# Review of antibody Fv substitutions against a bacterial DUF4325 domain-containing protein

The target is a bacterial DUF4325 domain-containing protein, possibly just one domain of it.

Target sequence: MTFFALKEFGSVLTGREYGKTIYGTLAEKLVHPAGLDFEGVESMGSSFGDEIVIPIARDQGNKIVVRNANQVITSCLMDIAEENQISIEIELRH

Starting Fv, numbered sequentially along each chain: VH: QVQLVESGGGVVQPGGSLRLSCAASGFTFSDDTLHWVRQVPGKGLEWVAIIYSKGFIFYYADSVQGRFTISRDNSKKTLFLRMNSLRAEDTAVYYCAKDDEDGNPLAYWGQGTLVTVSS VL: DIQMTQSPSTLSASVGDRVTITCRASQGNIDGFAWYQQKPGKAPKLLIYKAITLASGVPSRFSGSGSGTEFTLTITSLQPEDFATYYCQQSDLEITFGQGTKVEIK

Folding the sequences together gives this model.
């Protein structure tokens, strides 16, 4: 499983258009199954998260593994997961 | 009145598997965060896993990551723990627990089910 | 990984005593903090959550204090039913318990 480090795009990740741009960058490198690494990310907006999490999860059975999500990120991920029927396993340390 | 009743404990050899169940009543099961917590007889408490109310977010203690699977069936008001690749250090009483409606942690506990991993 | 260290590990006391148990976290900024009481053969019972708030039905002789890395449970007048083992617990994403403090009859 390949994990993409989101801290390369900032510690506060917001905005739907930014999410689309970042997904476009990641899509060139995607090998499924893919996961996301939130080390160094302090917060994320639901619009940004939608544009990253949903398309990755849809291409791998509606599931995704994420690493190093703090409580703020986990709360955002919960909303995305419930609204979109996506299973998210959180790995607490990596 | 909240009730949590664990079952499925027993004796198993190292490398074996077990599936624990927790039957719930007295609350709206689909609204609550649920956990597994274990305790080696005569020792302290160790949190094992959490699953959120709709079953979409879940995670594990480092000691069981990759070996245990938490799941829930809200229609049957049941929480599960599938334990694979069991080790001697997994020997413990396993408790099902839930947060209360205000999100206070581990407010209600079952009476536990004993898992013994022994040759 | 957050480690929670309780002290003392064992405490001998008499009915009526004031008892203090301390819990120290290896890292600061503990977001959720709780205390539990456990009697032999029973499941733990929540006493205090958010460091200072008494759970429903818990007698007012129990109190919690502290912030950051150091937290304290106090029983102001120990009763016979208070002889038990006490656990502290933090709940960030990971949930971690202290090793326990056994309160025994002197």
């Amino acid at each position: 499983m390949t994990f993409f480090a989101l801290k390369e795009f900032g510690s506060v990740l917001t905005g739907r258009e930014y999410g689309k741009t970042i997904y476009g960058t990641l899509a060139e490198k995607l090998v499924h199954p893919a996961g996301l690494d939130f080390e160094g990310v302090e917060s994320m907006g639901s619009s940004f998260g939608d544009e990253i999490v949903i398309p990755i999860a849809r291409d791998q059975g509606n599931k995704i593994v994420v690493r190093n999500a703090n409580q703020v990120i986990t709360s955002c991920l919960m909303d995305i997961a419930e609204e979109n029927q996506i299973s998210i396993e959180i790995e607490l340390r990596h | 009145q909240v009730q949590l009743v664990e079952s499925g404990g027993g004796v198993v050899q190292p490398g074996g598997s077990l599936r624990l169940s927790c039957a719930a009543s007295g609350f709206t099961f689909s609204d609550d965060t649920l956990h597994w917590v274990r305790q080696v007889p005569g020792k302290g408490l160790e949190w094992v896993a959490i699953i959120y109310s709709k079953g979409f977010i879940f995670y594990y203690a480092d000691s069981v990551q990759g070996r245990f699977t938490i799941s829930r069936d809200n229609s049957k008001k049941t929480l599960f723990l599938r334990m694979n690749s069991l080790r001697a250090e997994d020997t413990a009483v396993y408790y099902c627990a839930k947060d209360d409606e205000d999100g206070n942690p581990l407010a209600y506990w079952g009476q536990g089910t004993l898992v013994t991993v022994s040759s | 990984d957050i480690q929670m260290t309780q002290s003392p590990s064992t405490l001998s006391a008499s009915v009526g005593d004031r008892v203090t148990i301390t819990c120290r976290a290896s890292q600061g900024n503990i977001d959720g903090f709780a205390w539990y009481q456990q009697k032999p053969g029973k499941a733990p019972k929540l006493l205090i959550y958010k460091a200072i708030t008494l759970a429903s039905g818990v007698p007012s002789r129990f109190s919690g204090s502290g912030s950051g890395t150091e937290f304290t449970l106090t029983i102001t007048s120990l009763q016979p039913e208070d002889f038990a083992t006490y656990y502290c617990q933090q709940s960030d994403l990971e949930i971690t318990f202290g090793q326990g403090t056994k309160v025994e009859i002197k």

All structures and binding effects described here are inferred by computation, and none is measured.

1. VL S91R with VL L93G presumably makes the binder far inferior to the starting design in predicted binding. In CDR-L3, VL L93 rests against target N70, Q71, T74 and L92, while VL S91 makes no lasting contact. The mutant has no reliable docked structure. Glycine removes a contacting side chain and arginine adds bulk and charge nearby, so either could be responsible. The starting design remains the working design.

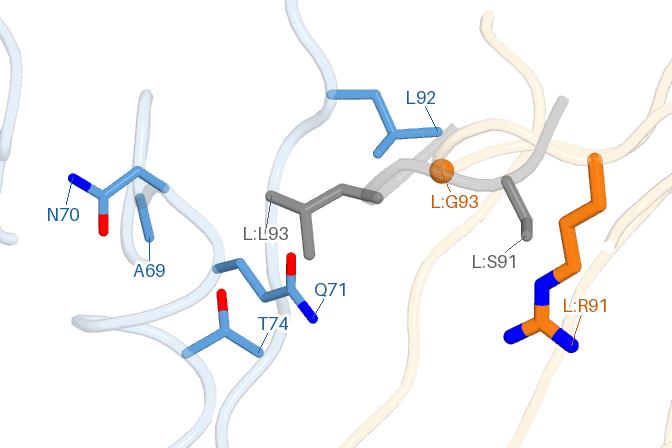
VL L93G and S91R near target A69, N70, Q71, T74 and L92, with old side chains in gray, new ones in orange and target residues in blue. Dashes in these pictures mark polar contacts in a single prediction; the text goes by what most predictions agree on, which may be fewer bonds.

2. The VH F58K, VL D31Q mutant is expected to bind much less tightly than the working design. VH F58, in CDR-H2, pairs its backbone with target I88 and I90 like a neighboring β-strand, and lies against I88 and E89. VL D31, in CDR-L1, only grazes target Q71. The mutant cannot be placed with confidence. Losing the ring is the likelier cause, although the substitutions are not separated.

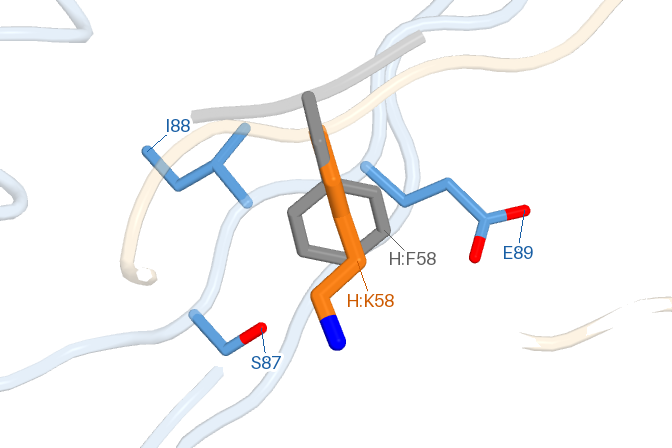
VH F58K beside target S87, I88 and E89.

3. The binder with VH F56M is predicted to bind less avidly than the working design. This CDR-H2 phenylalanine covers target A81, E82, Q85 and I86, at the end of a helix and the loop after it, and makes a backbone hydrogen bond to I88. Methionine keeps that bond but packs only against Q85. A flexible chain apparently covers this patch less well than a flat ring.

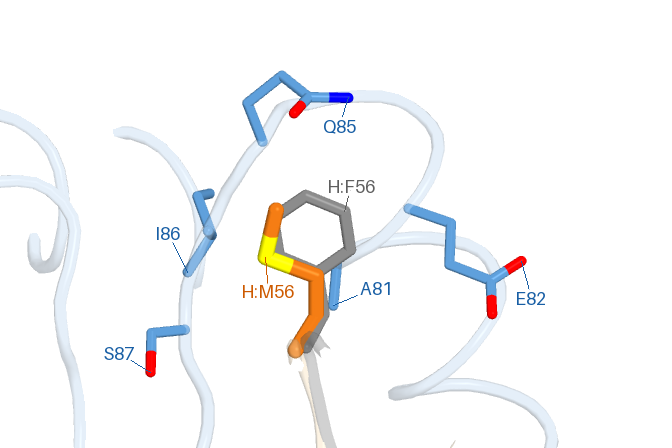
VH F56M with target A81, E82, Q85, I86 and S87.

4. My reading of the prediction is that VH I57F with VH F58Y leaves binding about unchanged. VH I57 sits against target L77, M78, A81 and I88, and phenylalanine extends this to T74 and I90. VH Y58 keeps the backbone pairing and trades packing on target I88 for S87. VH S53, K54 and F56 gain hydrogen bonds to target E82, but VL L93 loses target N70 and Q71. The gains and losses may cancel, and neither substitution is kept.

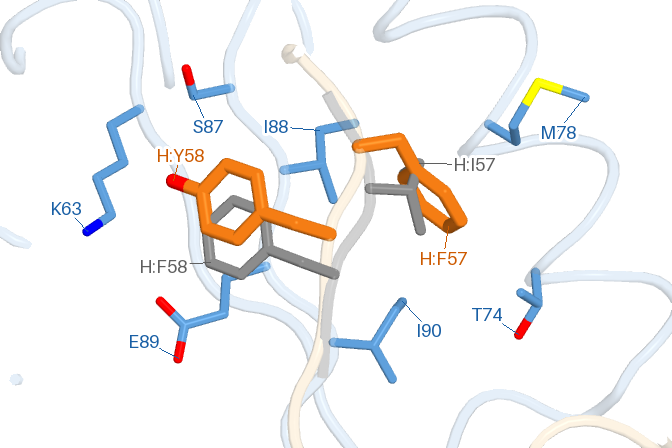
VH I57F and F58Y among target K63, T74, M78, S87, I88, E89 and I90.

5. VH K54N and VH Y59F, applied together, yield a far looser predicted binder. In the working design these CDR-H2 residues have separate partners: VH K54 lies against target E82, and VH Y59 against target I90 and L92. No dependable complex emerges for the mutant. It loses both a positive charge beside a glutamate and a tyrosine hydroxyl, and the contacts do not show which matters.

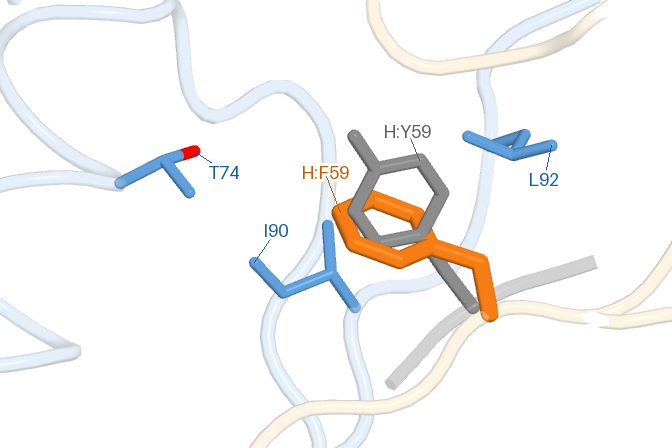
VH Y59F near target T74, I90 and L92.

6. If you make VH F58T and VL S91G, predicted binding drops sharply, and the binding orientation becomes uncertain. Threonine suits a strand but cannot cover target I88 and E89 as the ring does. VL S91 has no stable contact to lose, though glycine could loosen CDR-L3. The same two positions are altered in mutants 1 and 2, always with a partner, so neither is isolated.

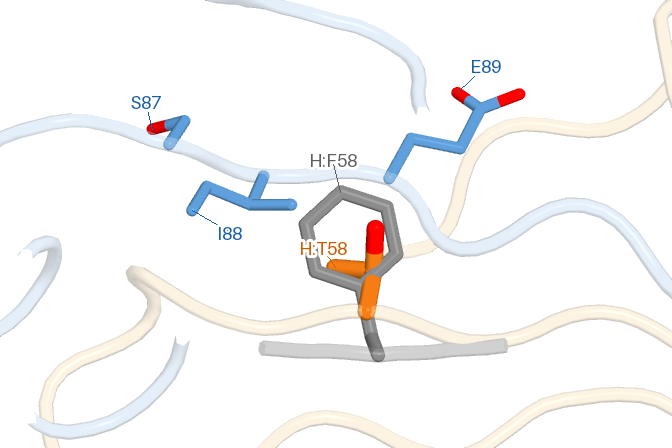
VH F58T against target S87, I88 and E89.

7. In modelled binding, VH I57L makes the binder superior to the working design. Leucine keeps target L77 and M78, gives up A81 and I88, and reaches I90. Moving the branch one carbon outward may fit the hydrophobic surface between the target's helix and strand better. The change seems to be one of shape, since the side chain is no larger. This mutant becomes the working design.

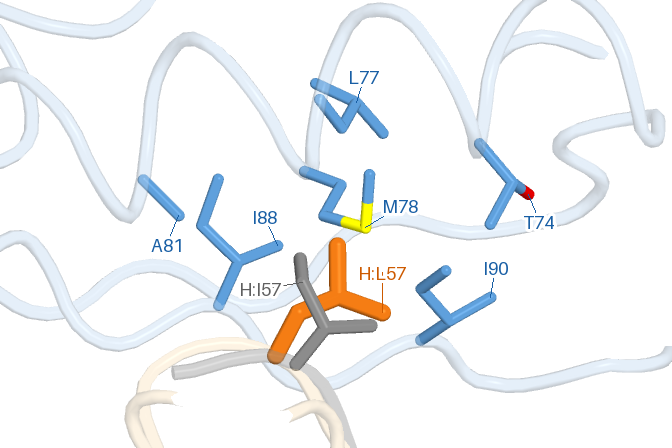
VH I57L among target T74, L77, M78, A81, I88 and I90.

8. The VH Y52R, VH F58K mutant should, by prediction, bind far less tightly than the working design. VH Y52, in CDR-H2, leans on target M78, and VH F58 lines the target strand. The mutant has no convincing bound structure. Two aromatic contacts give way to charged chains, and arginine is plausibly a poor neighbor for methionine. Nearby target E82 and E89 do not appear to compensate.

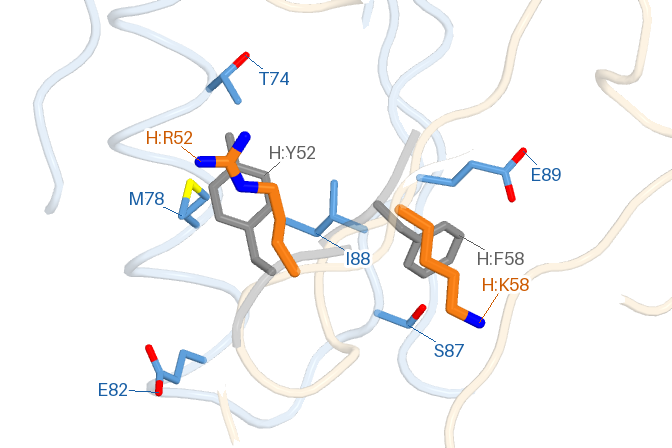
VH F58K and Y52R with target T74, M78, E82, S87, I88 and E89.

9. The binder with VH F56R and VL D92G is expected to bind much less avidly. VL D92, in CDR-L3, only brushes target Q71, whereas VH F56 covers the patch from target A81 to I86. The mutant's placement is unresolved. Given the methionine result, loss of the ring is a reasonable suspect, but glycine in the VL loop may contribute.

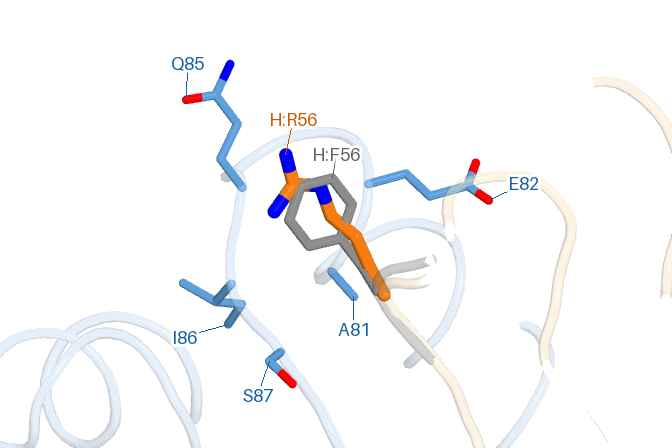
VH F56R near target A81, E82, Q85, I86 and S87.

10. The prediction is that VL L93Y greatly weakens binding. In the working design, this leucine is tucked against target T74 and L92. With tyrosine, no trustworthy complex is found. As this is a single substitution, the position itself is sensitive, perhaps because a long, rigid ring does not fit the space that leucine occupies.

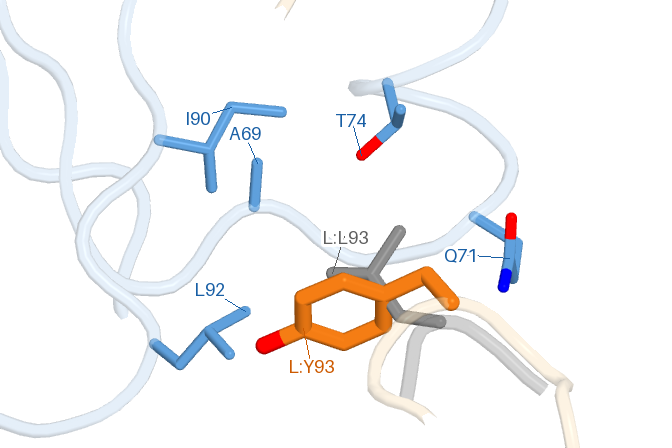
VL L93Y near target A69, Q71, T74, I90 and L92.

11. VL L93Q yields a looser predicted binder than the working design. Glutamine hydrogen-bonds to target T74 and the backbone of A69, and packs against N70 and L92. Elsewhere, VH F56 loses target E82 and VH L57 loses target L77. The new bonds may not repay the cost of burying an amide in place of leucine, or they may pull the binder slightly out of position.

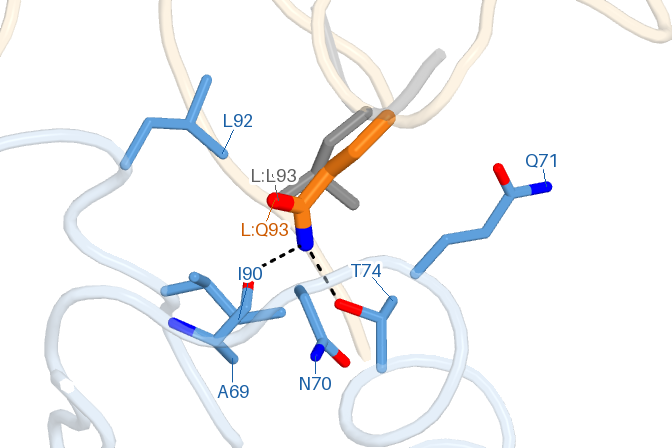
VL L93Q with target A69, N70, Q71, T74, I90 and L92.

12. If you make VH S53T and VH F56S, computed binding falls steeply. VH S53, in CDR-H2, is only marginally in contact with target E82, and threonine adds a methyl group there. Serine at VH 56 is too small to cover target A81, E82, Q85 and I86. The mutant has no well-defined docking. This fits a need for the ring, without clearing the threonine.

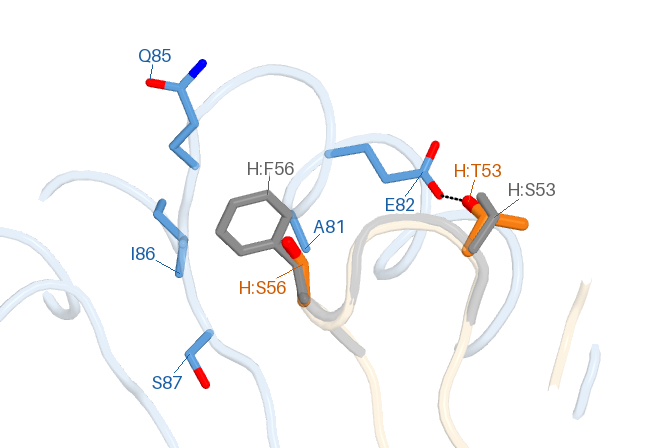
VH F56S and S53T beside target A81, E82, Q85, I86 and S87.

13. VH Y52Q with VL D92E presumably makes the binder far inferior to the working design in modelled binding. VH Q52 still meets target M78, and VL E92 grazes target Q71 just as aspartate does. VH K54 loses its packing on target E82. These small changes do not explain so large a decline, though a polar amide may be a poor partner for methionine.

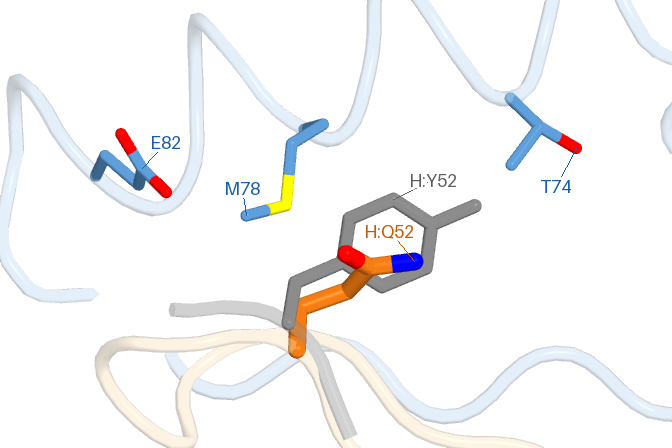
VH Y52Q near target T74, M78 and E82.

14. The VH F56V mutant is predicted to bind far less tightly than the working design. Valine keeps target A81, E82 and the backbone bond to I88, but does not reach Q85 or I86. VH L57 also loses target L77. Methionine and valine each retain a different part of the patch, which suggests that hydrophobicity is not enough without the breadth of the ring.

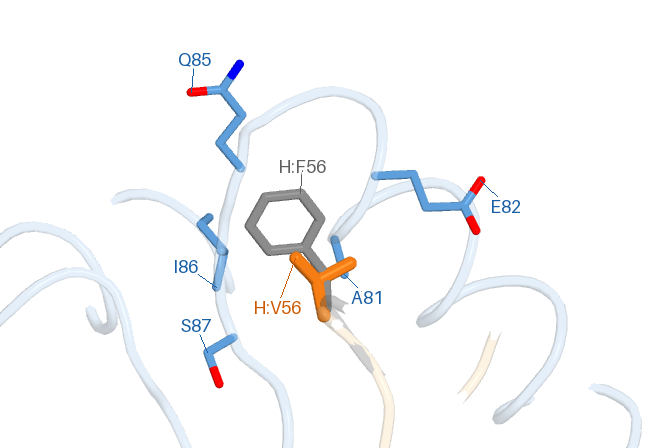
VH F56V with target A81, E82, Q85, I86 and S87.

15. The binder with VL D92E is expected to bind about as avidly as the working design. Both acidic side chains hardly reach target Q71, so the extra methylene appears to matter little, and it is not kept. This neutral result points to VH Y52Q as the main liability in mutant 13.

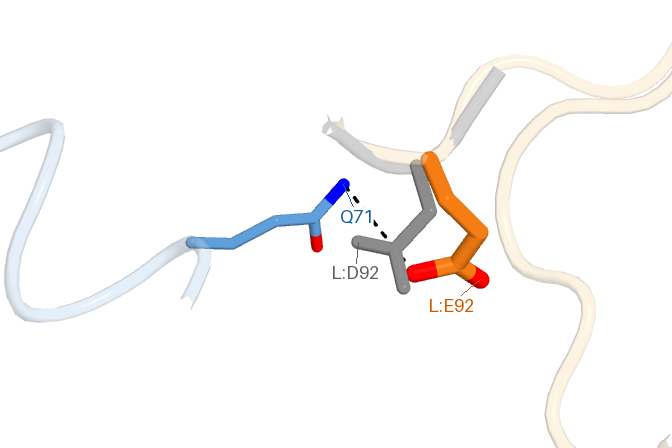
VL D92E beside target Q71.

16. I take the prediction to mean that VH Y52L with VH Y59W strengthens binding. VH L52 keeps a nonpolar contact with target M78. VH W59 holds target I90 and L92 and adds T74, spanning strand and helix, while VH L57 loses target L77. The larger ring offers a plausible explanation, but neither substitution is tested alone. Both enter the working design.

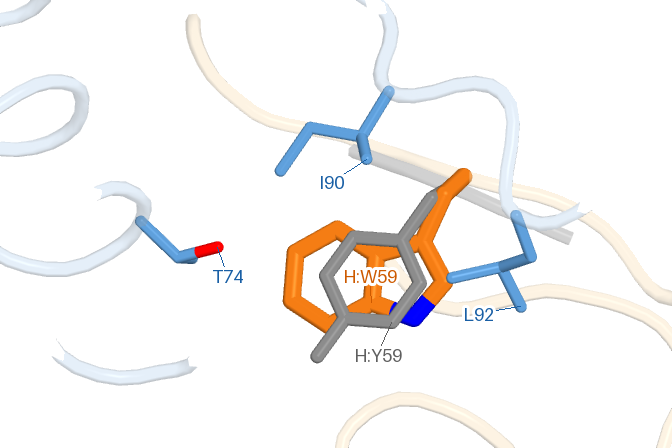
VH Y59W against target T74, I90 and L92.

17. VH F56V and VH W59Q, applied to this binder, yield a far looser predicted binder, with no reliable bound arrangement. Valine is already unfavorable alone in mutant 14, and glutamine removes the ring lying across target T74, I90 and L92. Both ends of the paired CDR-H2 segment lose aromatic cover, but the glutamine's own cost is unknown.

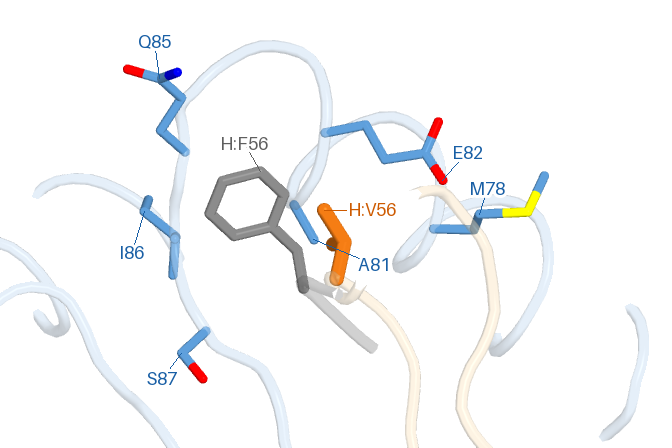
VH F56V, with the mutant laid onto the earlier design's pose, near target M78, A81, E82, Q85, I86 and S87.

18. If you make VH F58W, predicted binding goes up. Tryptophan preserves the backbone bonds to target I88 and I90 and the packing on I88 and E89. It also reaches target K63 and S87 and hydrogen-bonds to E89. A broad ring with a donor nitrogen seems well suited to this polar face of the sheet. The substitution is kept.

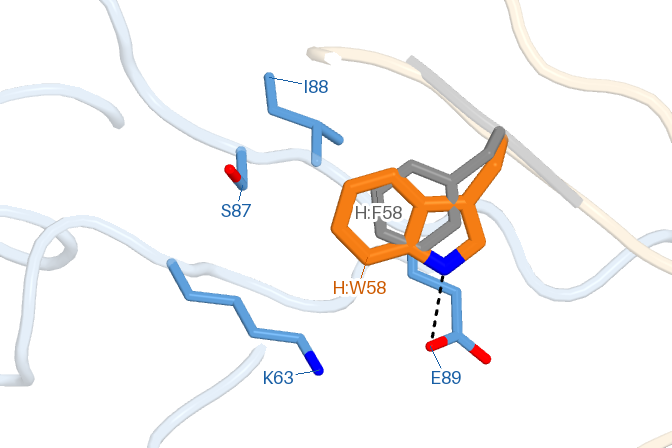
VH F58W with target K63, S87, I88 and E89.

The best design is mutant 18, which carries VH Y52L, I57L, F58W and Y59W with VL unchanged. It is predicted to bind far better than the starting design, and its interface is modelled with confidence.

Final Fv: VH: QVQLVESGGGVVQPGGSLRLSCAASGFTFSDDTLHWVRQVPGKGLEWVAIILSKGFLWWYADSVQGRFTISRDNSKKTLFLRMNSLRAEDTAVYYCAKDDEDGNPLAYWGQGTLVTVSS VL: DIQMTQSPSTLSASVGDRVTITCRASQGNIDGFAWYQQKPGKAPKLLIYKAITLASGVPSRFSGSGSGTEFTLTITSLQPEDFATYYCQQSDLEITFGQGTKVEIK

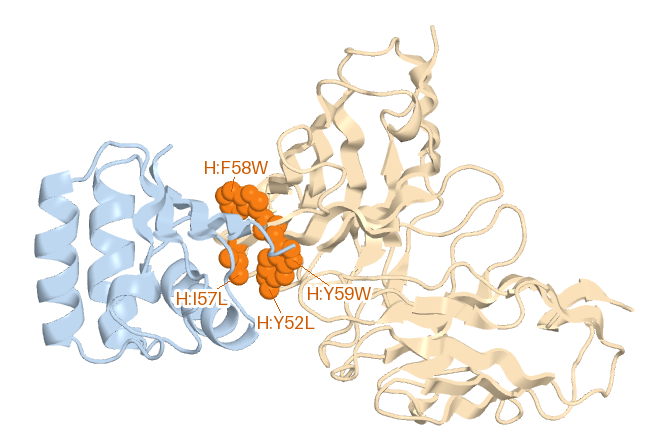
The final complex, with the target in pale blue, the binder in pale orange and side chains that differ from the start as orange spheres.

The predictions favor a binder that pairs CDR-H2 with the target strand at I88 and I90, through the backbone of VH 56 and 58, and surrounds that pairing with well-fitted nonpolar side chains. They favor phenylalanine at VH 56 over target A81 and Q85, leucine at VH 57 against M78, I88 and I90, and tryptophan at VH 58 across K63 and S87 to E89. Leucine at VH 52 against target M78 and tryptophan at VH 59 over T74, I90 and L92 are supported as a pair. Leucine is also preferred at VL 93, against target N70, Q71, T74 and L92.

Around this core, the final model has a salt bridge from VH K54 to target E82 and a hydrogen bond from VL D92 to target Q71. Framework VH Y60 and Q65 meet target E89, and VH W47 and VL E94 lie against target L92. None of these contacts is shown to be essential.

The predictions argue against methionine or valine at VH 56, tyrosine or glutamine at VL 93, and probably glutamine at VH 52. Small or charged residues at VH 56 and 58 also look unfavorable, although lysine, arginine, serine and threonine appear there only in double mutants. Extra hydrogen bonds alone do not ensure better predicted binding, and the one gained in mutant 18 comes with the packing preserved and extended.